Scientist: What is the target, and where does the binder sit?

Colleague: It is a bacterial FlgD/Vpr Ig-like domain-containing protein, possibly just one domain of it. The binder, a nanobody, sits on a patch of strands and an adjoining loop. Every structure and ranking here comes from computation, with no affinity measured.

Scientist: Here is the target sequence: MSGGETYVYSLATASPTPFINNTNISYSIAKPGHVSLAIYDICGRLVRILVEEKKDAGFYRVSWGGNDNNNRKVANGVYFIKLTSGNFVSVKKVTLVR

And the starting nanobody, numbered sequentially rather than by an antibody scheme: QVQLAESGGGLVQPGGSLRLSCSASGGISGIFNVGWYRQAPGKQRELVASIFLIGEDITNYADSVKGRFTISRDNVEKRVYLEMNNLKPEDTAVYYCNAKDDYGDYWGQGTQVTVSS

Folding the sequences together gives this model.
């Protein structure tokens, strides 16, 4: 019988930032539920959906390569990573420099 | 449906100050981004300043207004402000508030700012 594992909701700063090719986005989910993790530009426009599905409690990691939902490269600059699950919402800034 | 109202525009001399206000029906709950945009005659609408309203407020500014303009929010009155200092004739434009939530992208009607000697 496993002991109790306790996760919290969190969104870590993407690493690396600034990034050239790829950055890793680590997050954790405290309770099972729908998770949305997406990239927005400085105007708040949706750039890329990275996660849009139900997830169990746990620790997760996903990569972003500086591309939009059509896999086209986006311009250098500042972008925003937004994590939503239940009542938890968090935003982290990331900088792309190709 | 979110409805936005801008106020605070007007005529001001160069070097003067104005504070624009943007309010949303039902307050700013659920809105994750607000931006101020401006459009001068014959030009495309351009971003002036933006604020992400989740966690610590994260702000961004166009290079032409850095150090002169400040975007902020007032959670008590559920508003977003653009404080404009040291105004120049090239700041003359209609200023628009834009807000985004998970469901939509909403625009105000605009407020005229005129900087003229």
């Amino acid at each position: 019988m496993s002991g109790g594992e306790t996760y919290v909701y969190s969104l870590a700063t993407a690493s690396p930032t600034p990034f050239i090719n790829n950055t890793n986005i680590s997050y954790s989910i405290a309770k099972p539920g729908h998770v949305s993790l997406a990239i927005y530009d400085i105007c708040g426009r949706l750039v890329r959906i990275l996660v849009e599905e139900k997830k169990d409690a746990g620790f997760y990691r996903v990569s972003w390569g500086g591309n939009d939902n059509n896999n086209r490269k986006v311009a250098n600059g500042v972008y925003f990573i937004k994590l939503t699950s239940g009542n938890f919402v968090s935003v982290k800034k990331v900088t792309l420099v190709r | 449906q979110v409805q936005l109202a801008e106020s605070g525009g007007g005529l001001v001399q160069p070097g003067g100050s104005l504070r624009l206000s943007c309010s949303a029906s039902g307050g700013i709950s659920g809105i994750f981004n607000v931006g101020w945009y401006r459009q001068a005659p014959g030009k495309q609408r351009e971003l002036v300043a933006s604020i992400f309203l989740i966690g610590e407020d994260i702000t961004n500014y166009a290079d032409s207004v850095k150090g002169r303009f400040t975007i902020s929010r007032d959670n008590v009155e559920k508003r977003v402000y653009l404080e404009m200092n040291n105004l120049k004739p090239e700041d003359t434009a209609v200023y628009y508030c834009n807000a985004k939530d998970d469901y939509g992208d909403y625009w105000g009607q605009g407020t005229q700012v005129t900087v003229s000697s």

What does F32->S in the nanobody's CDR1 do?

Colleague: Predicted affinity falls sharply. F32 rests against the target's Y40 and K82, whereas the serine variant cannot be placed reliably. A phenyl ring can cover both a tyrosine and the hydrocarbon stem of a lysine, and serine is probably too small and polar for that.

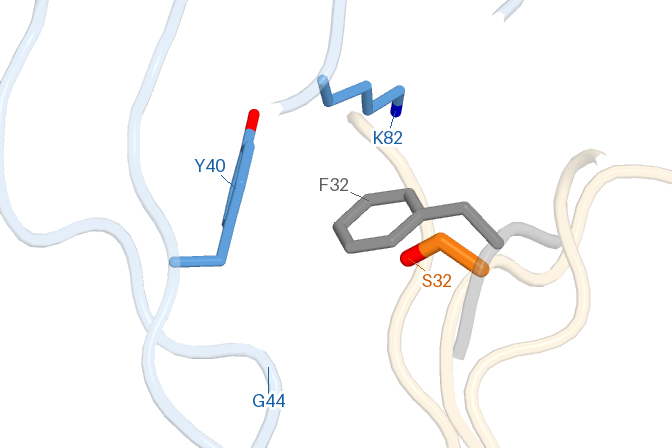
F32->S beside target Y40, G44 and K82, with the old side chain gray, the new one orange and target residues blue. Throughout, dashed lines are the polar contacts of just the one model drawn; the text counts only contacts that most of the models share.

Scientist: And F52->Y, in CDR2?

Colleague: It ranks far lower than the parent, our best design so far. F52 lies against target Y40 and F80, and with tyrosine no dependable pose emerges. The added hydroxyl may find no partner in this parent's arrangement, though the contacts cannot establish that.

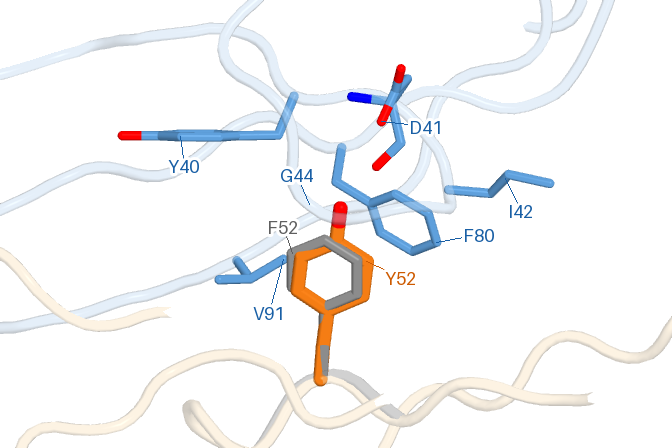
F52->Y, laid onto the parent's pose, near target Y40, G44 and F80.

Scientist: What about I54->Y/K100->Q, in CDR2 and CDR3?

Colleague: The pair is computed to be very unfavorable. In the parent, I54 touches the target strand at V89, S90 and V91, while K100 hydrogen-bonds to the backbone of target C43 and lies along G44 and R45. The variant's placement is uncertain. Added bulk at 54 or lost charge and reach at 100 could each be responsible.

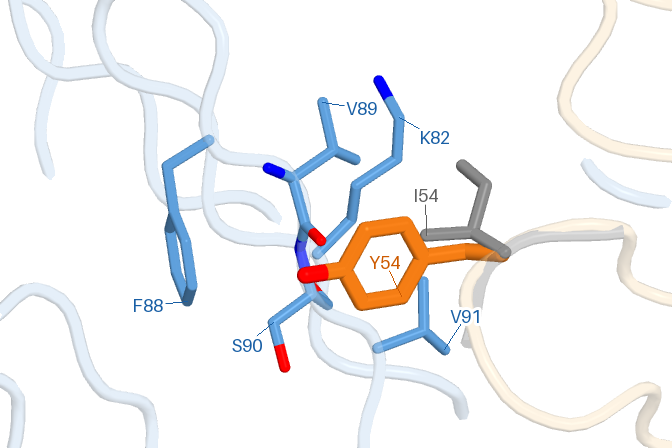
I54->Y, laid onto the parent's pose, near target V89, S90 and V91.

Scientist: How does N33->L/D102->E fare?

Colleague: It ranks much lower, with no trustworthy pose. The parent's N33, in CDR1, touches target G44, and D102, in CDR3, forms a salt bridge with target K82. Glutamate keeps the charge but reaches farther, and leucine removes a polar amide. Their effects cannot be separated here.

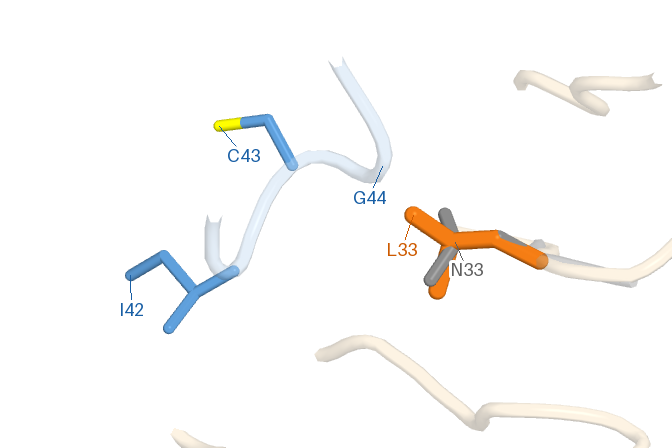
N33->L, laid onto the parent's pose, near target I42, C43 and G44.

Scientist: And N33->T by itself?

Colleague: Predicted affinity drops steeply, and the binder's position becomes unclear. Glycine has no side chain, so N33 sits right against the target's backbone at G44. Threonine branches earlier and may fit that spot poorly.

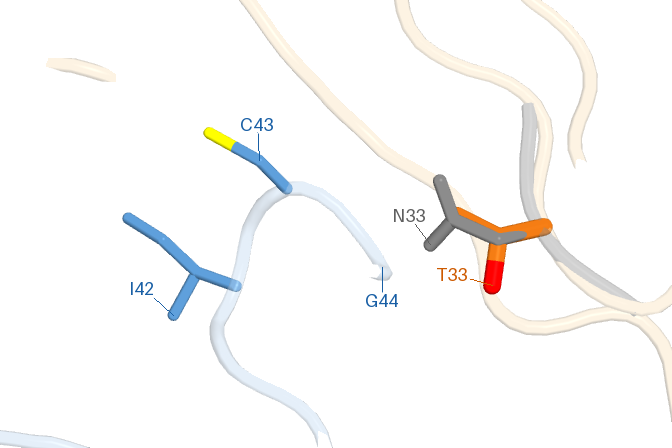
N33->T, laid onto the parent's pose, near target I42, C43 and G44.

Scientist: What happens with N33->S?

Colleague: That is computed to be strongly unfavorable too, with no clear placement against G44. Serine is unbranched, so branching cannot be the whole story. The length or amide of asparagine may matter.

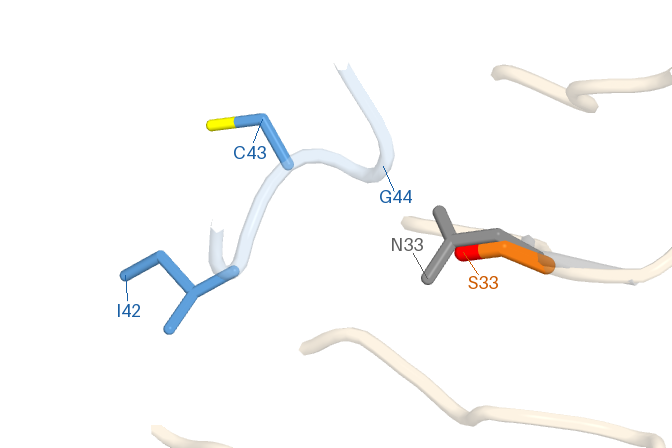
N33->S, laid onto the parent's pose, near target I42, C43 and G44.

Scientist: What about I54->V/I58->M, both in CDR2?

Colleague: Predicted affinity rises greatly, and this becomes the parent. V54 keeps target V89 and V91 but leaves S90. Where I58 touched only target F80, M58 also reaches V91 and K92, and the framework's N60 now meets F80 as well. A smaller valine and a long, flexible methionine plausibly let CDR2 settle onto this hydrophobic surface, but neither mutation can be credited alone.

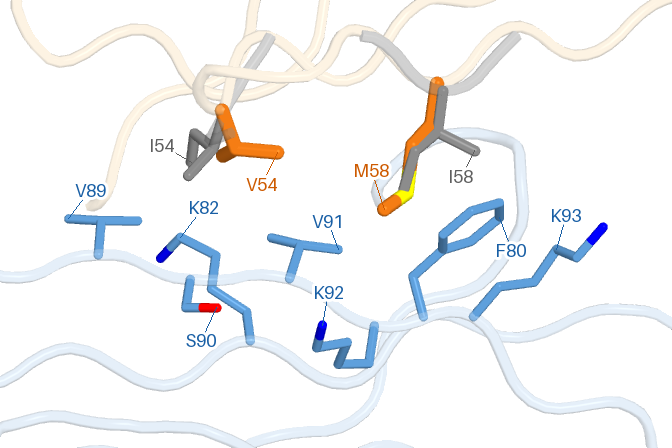
I54->V/I58->M beside target F80, V89, V91 and K92.

Scientist: On that parent, what does F52->L do?

Colleague: The variant ranks far lower. F52 now contacts target I42 and G44 as well as Y40 and F80, and the leucine version has no convincing pose. Leucine is hydrophobic too, but probably lacks the broad, flat face needed to span loop and strands.

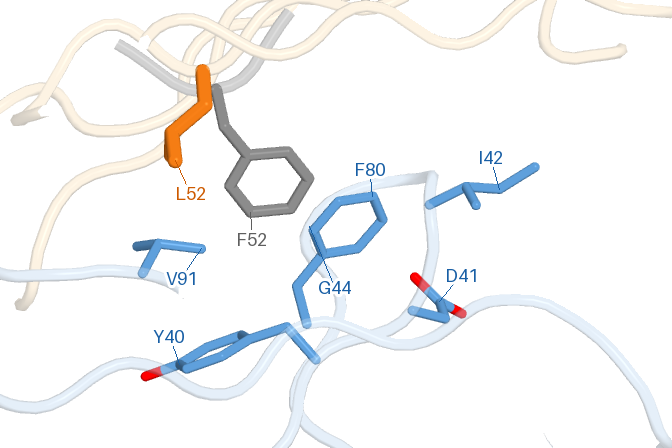
F52->L, laid onto the parent's pose, near target Y40, I42, G44 and F80.

Scientist: And F52->Y in this background?

Colleague: It ranks higher and is carried forward with V54 and M58. Y52 gives up the contact with target Y40, keeps I42 and F80, and hydrogen-bonds to the backbone of D41 and G44. The same mutation ranked far lower on the starting design, so the changes at 54 and 58 may position the ring where its hydroxyl finds partners. A mutation's value can depend on its neighbors.

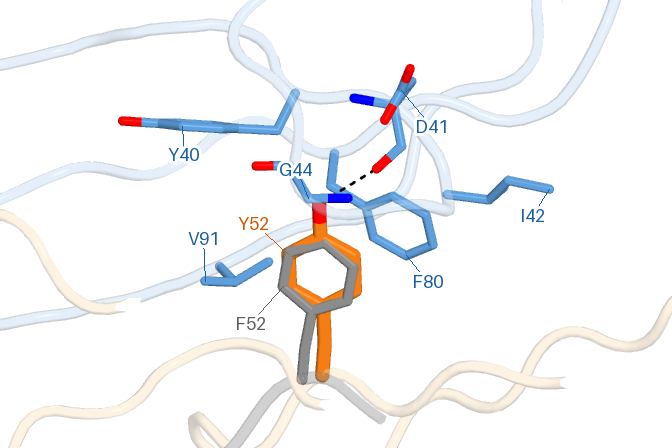
F52->Y beside target D41, I42, G44 and F80.

Scientist: How about N33->G?

Colleague: Predicted affinity falls a long way. The side chain that met target G44 is gone, and the complex cannot be modelled with confidence. Glycine may also make CDR1 too flexible.

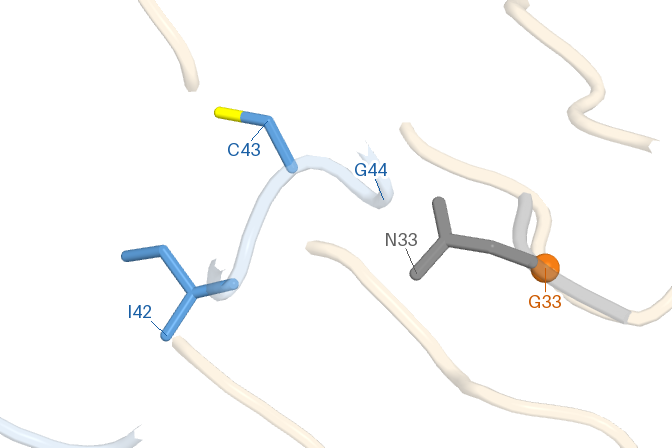
N33->G, laid onto the parent's pose, near target I42, C43 and G44.

Scientist: And N33->S on the current parent?

Colleague: Once more it ranks much lower, without a settled pose, so the revised CDR2 does not rescue it. The modest G44 contact hardly explains such sensitivity. Asparagine might also help shape the binder's own loop.

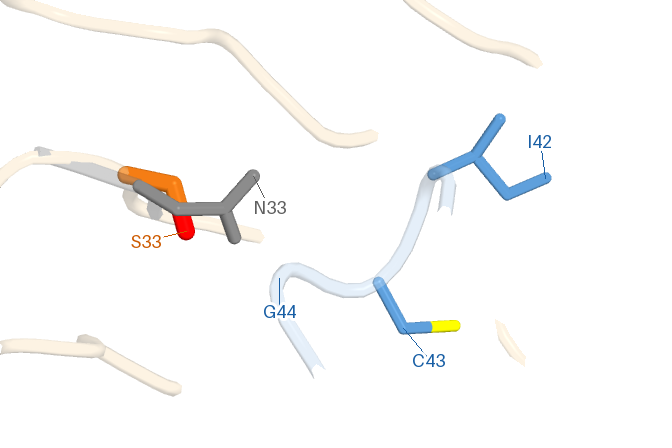
N33->S, laid onto the parent's pose, near target I42, C43 and G44.

Scientist: What does K100->L do?

Colleague: It is computed to be highly unfavorable. L100 still touches target G44, but the hydrogen bond to the C43 backbone and the contact with R45 disappear. Lysine's long chain and terminal amine seem to suit this loop, and leucine can neither reach as far nor donate a side-chain hydrogen bond.

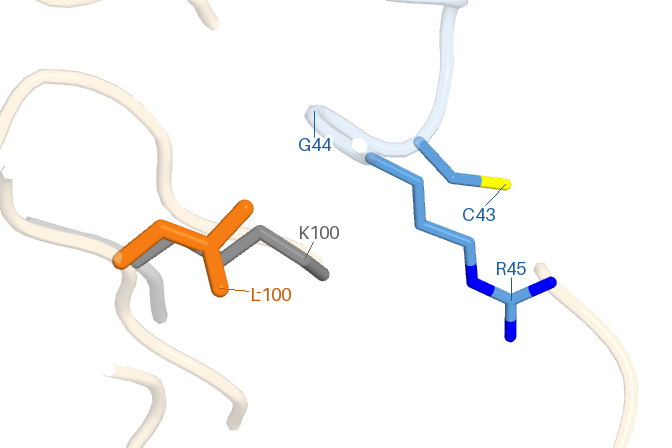
K100->L beside target C43, G44 and R45.

Scientist: And S50->L/K100->L, which adds a CDR2 change?

Colleague: That ranks far below the parent. The mutations remove the groups that hydrogen-bond to the target backbone, at I42 for S50 and at C43 for K100. K100->L alone retains a pose and this pair does not, hinting that leucine at 50 adds trouble, perhaps by crowding the loop.

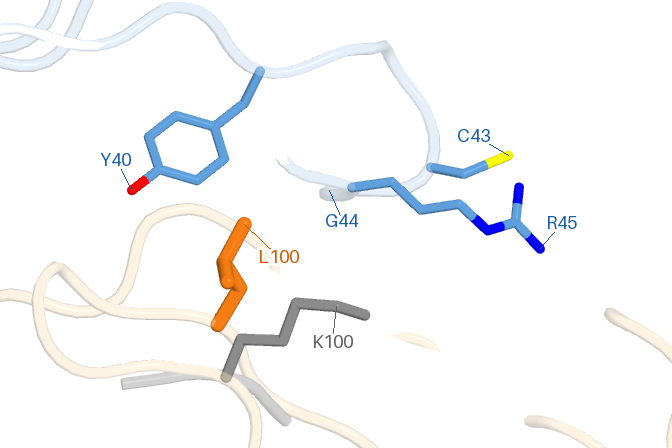
K100->L in the double variant, near target C43, G44 and R45.

Scientist: What about F32->Q?

Colleague: Predicted affinity is greatly reduced, and no reliable arrangement replaces the ring's contacts with target Y40 and K82. Glutamine is longer than serine yet also ranks far lower, suggesting that a nonpolar face matters beyond reach alone.

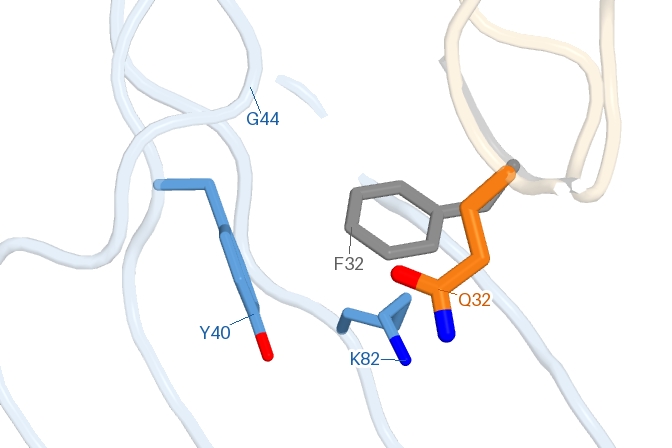
F32->Q, laid onto the parent's pose, near target Y40, G44 and K82.

Scientist: How does S50->N/Y52->R come out?

Colleague: It is computed to be very unfavorable, with the docking left unresolved. S50 and Y52 hydrogen-bond to the target loop's backbone, and Y52 also covers I42 and F80. The replacements can form hydrogen bonds, but probably with the wrong geometry, and arginine brings charge to a hydrophobic spot. Either could be to blame.

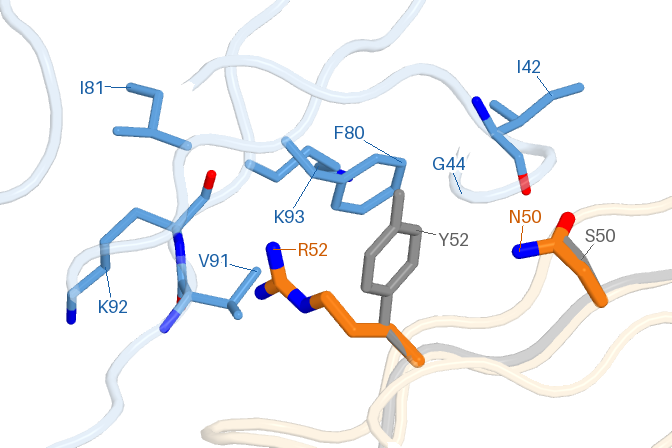
S50->N/Y52->R, laid onto the parent's pose, near target I42, G44 and F80.

Scientist: And K100->W?

Colleague: The variant ranks far lower, and the binder shifts. W100 touches target Y40, G44, F80, K82 and V91, and N33 gains a hydrogen bond to the I42 backbone. But lysine's links to C43 and R45 are lost, F32 leaves Y40 and K82, and N33 leaves G44. The large ring appears to win its contacts by displacing a better arrangement.

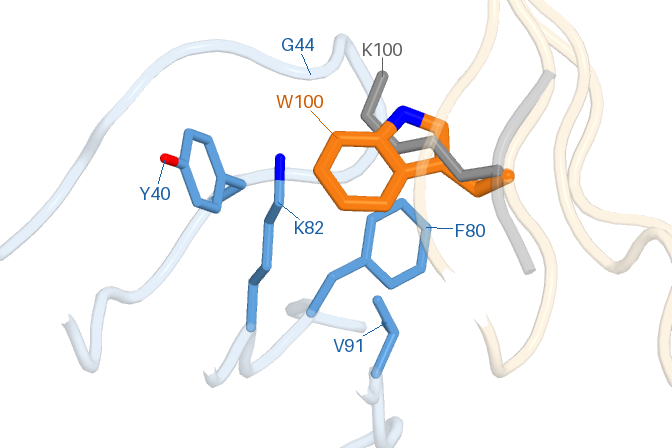
K100->W, with the parent laid onto the new pose, near target Y40, G44, F80, K82 and V91.

Scientist: What does F32->Y do?

Colleague: Predicted affinity falls sharply, and the pose is again in doubt. Tyrosine keeps the ring that lay against target Y40 and K82, so being aromatic is not enough. Its hydroxyl may lack room or a partner, but the contacts do not say.

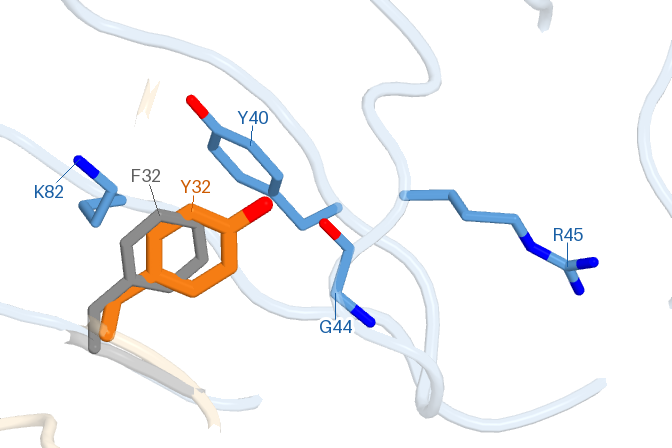
F32->Y, laid onto the parent's pose, near target Y40, G44, R45 and K82.

Scientist: Which design is best overall?

Colleague: The one carrying F52->Y/I54->V/I58->M. It ranks far higher than the start, and its predicted interface is moderately confident. Its sequence is: QVQLAESGGGLVQPGGSLRLSCSASGGISGIFNVGWYRQAPGKQRELVASIYLVGEDMTNYADSVKGRFTISRDNVEKRVYLEMNNLKPEDTAVYYCNAKDDYGDYWGQGTQVTVSS

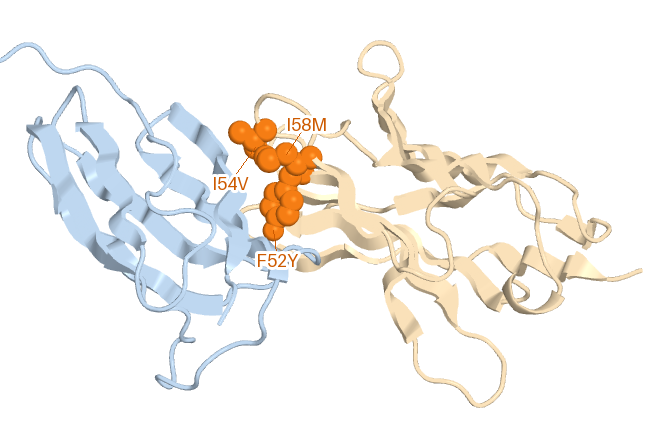
The final complex, with the target pale blue, the binder pale orange and side chains that differ from the start as orange spheres.

Scientist: So what does this target want from a binder?

Colleague: The predictions favor hydrogen bonds to the backbone of the target's D41 to G44 loop, supplied by the binder's small S50, aromatic Y52 and long K100. Framework residues L47 and Y37 lie against that loop too, and N60 bridges target I42 and F80.

On the strands, they favor hydrophobic cover: compact V54 over target V89 to V91, and flexible M58 over F80 and V91. Tyrosine at 52 is favored only with that pair in place. Binder F32 covers target Y40 and K82, N33 meets G44, and D102 pairs with K82, although its own contribution is never isolated.

They disfavor every replacement tried at 32 and 33, even similar ones, as well as leucine at 52 and hydrophobic substitutes for K100. Avoid trading the loop's hydrogen bonds for bulk, even when the larger side chain touches more of the target.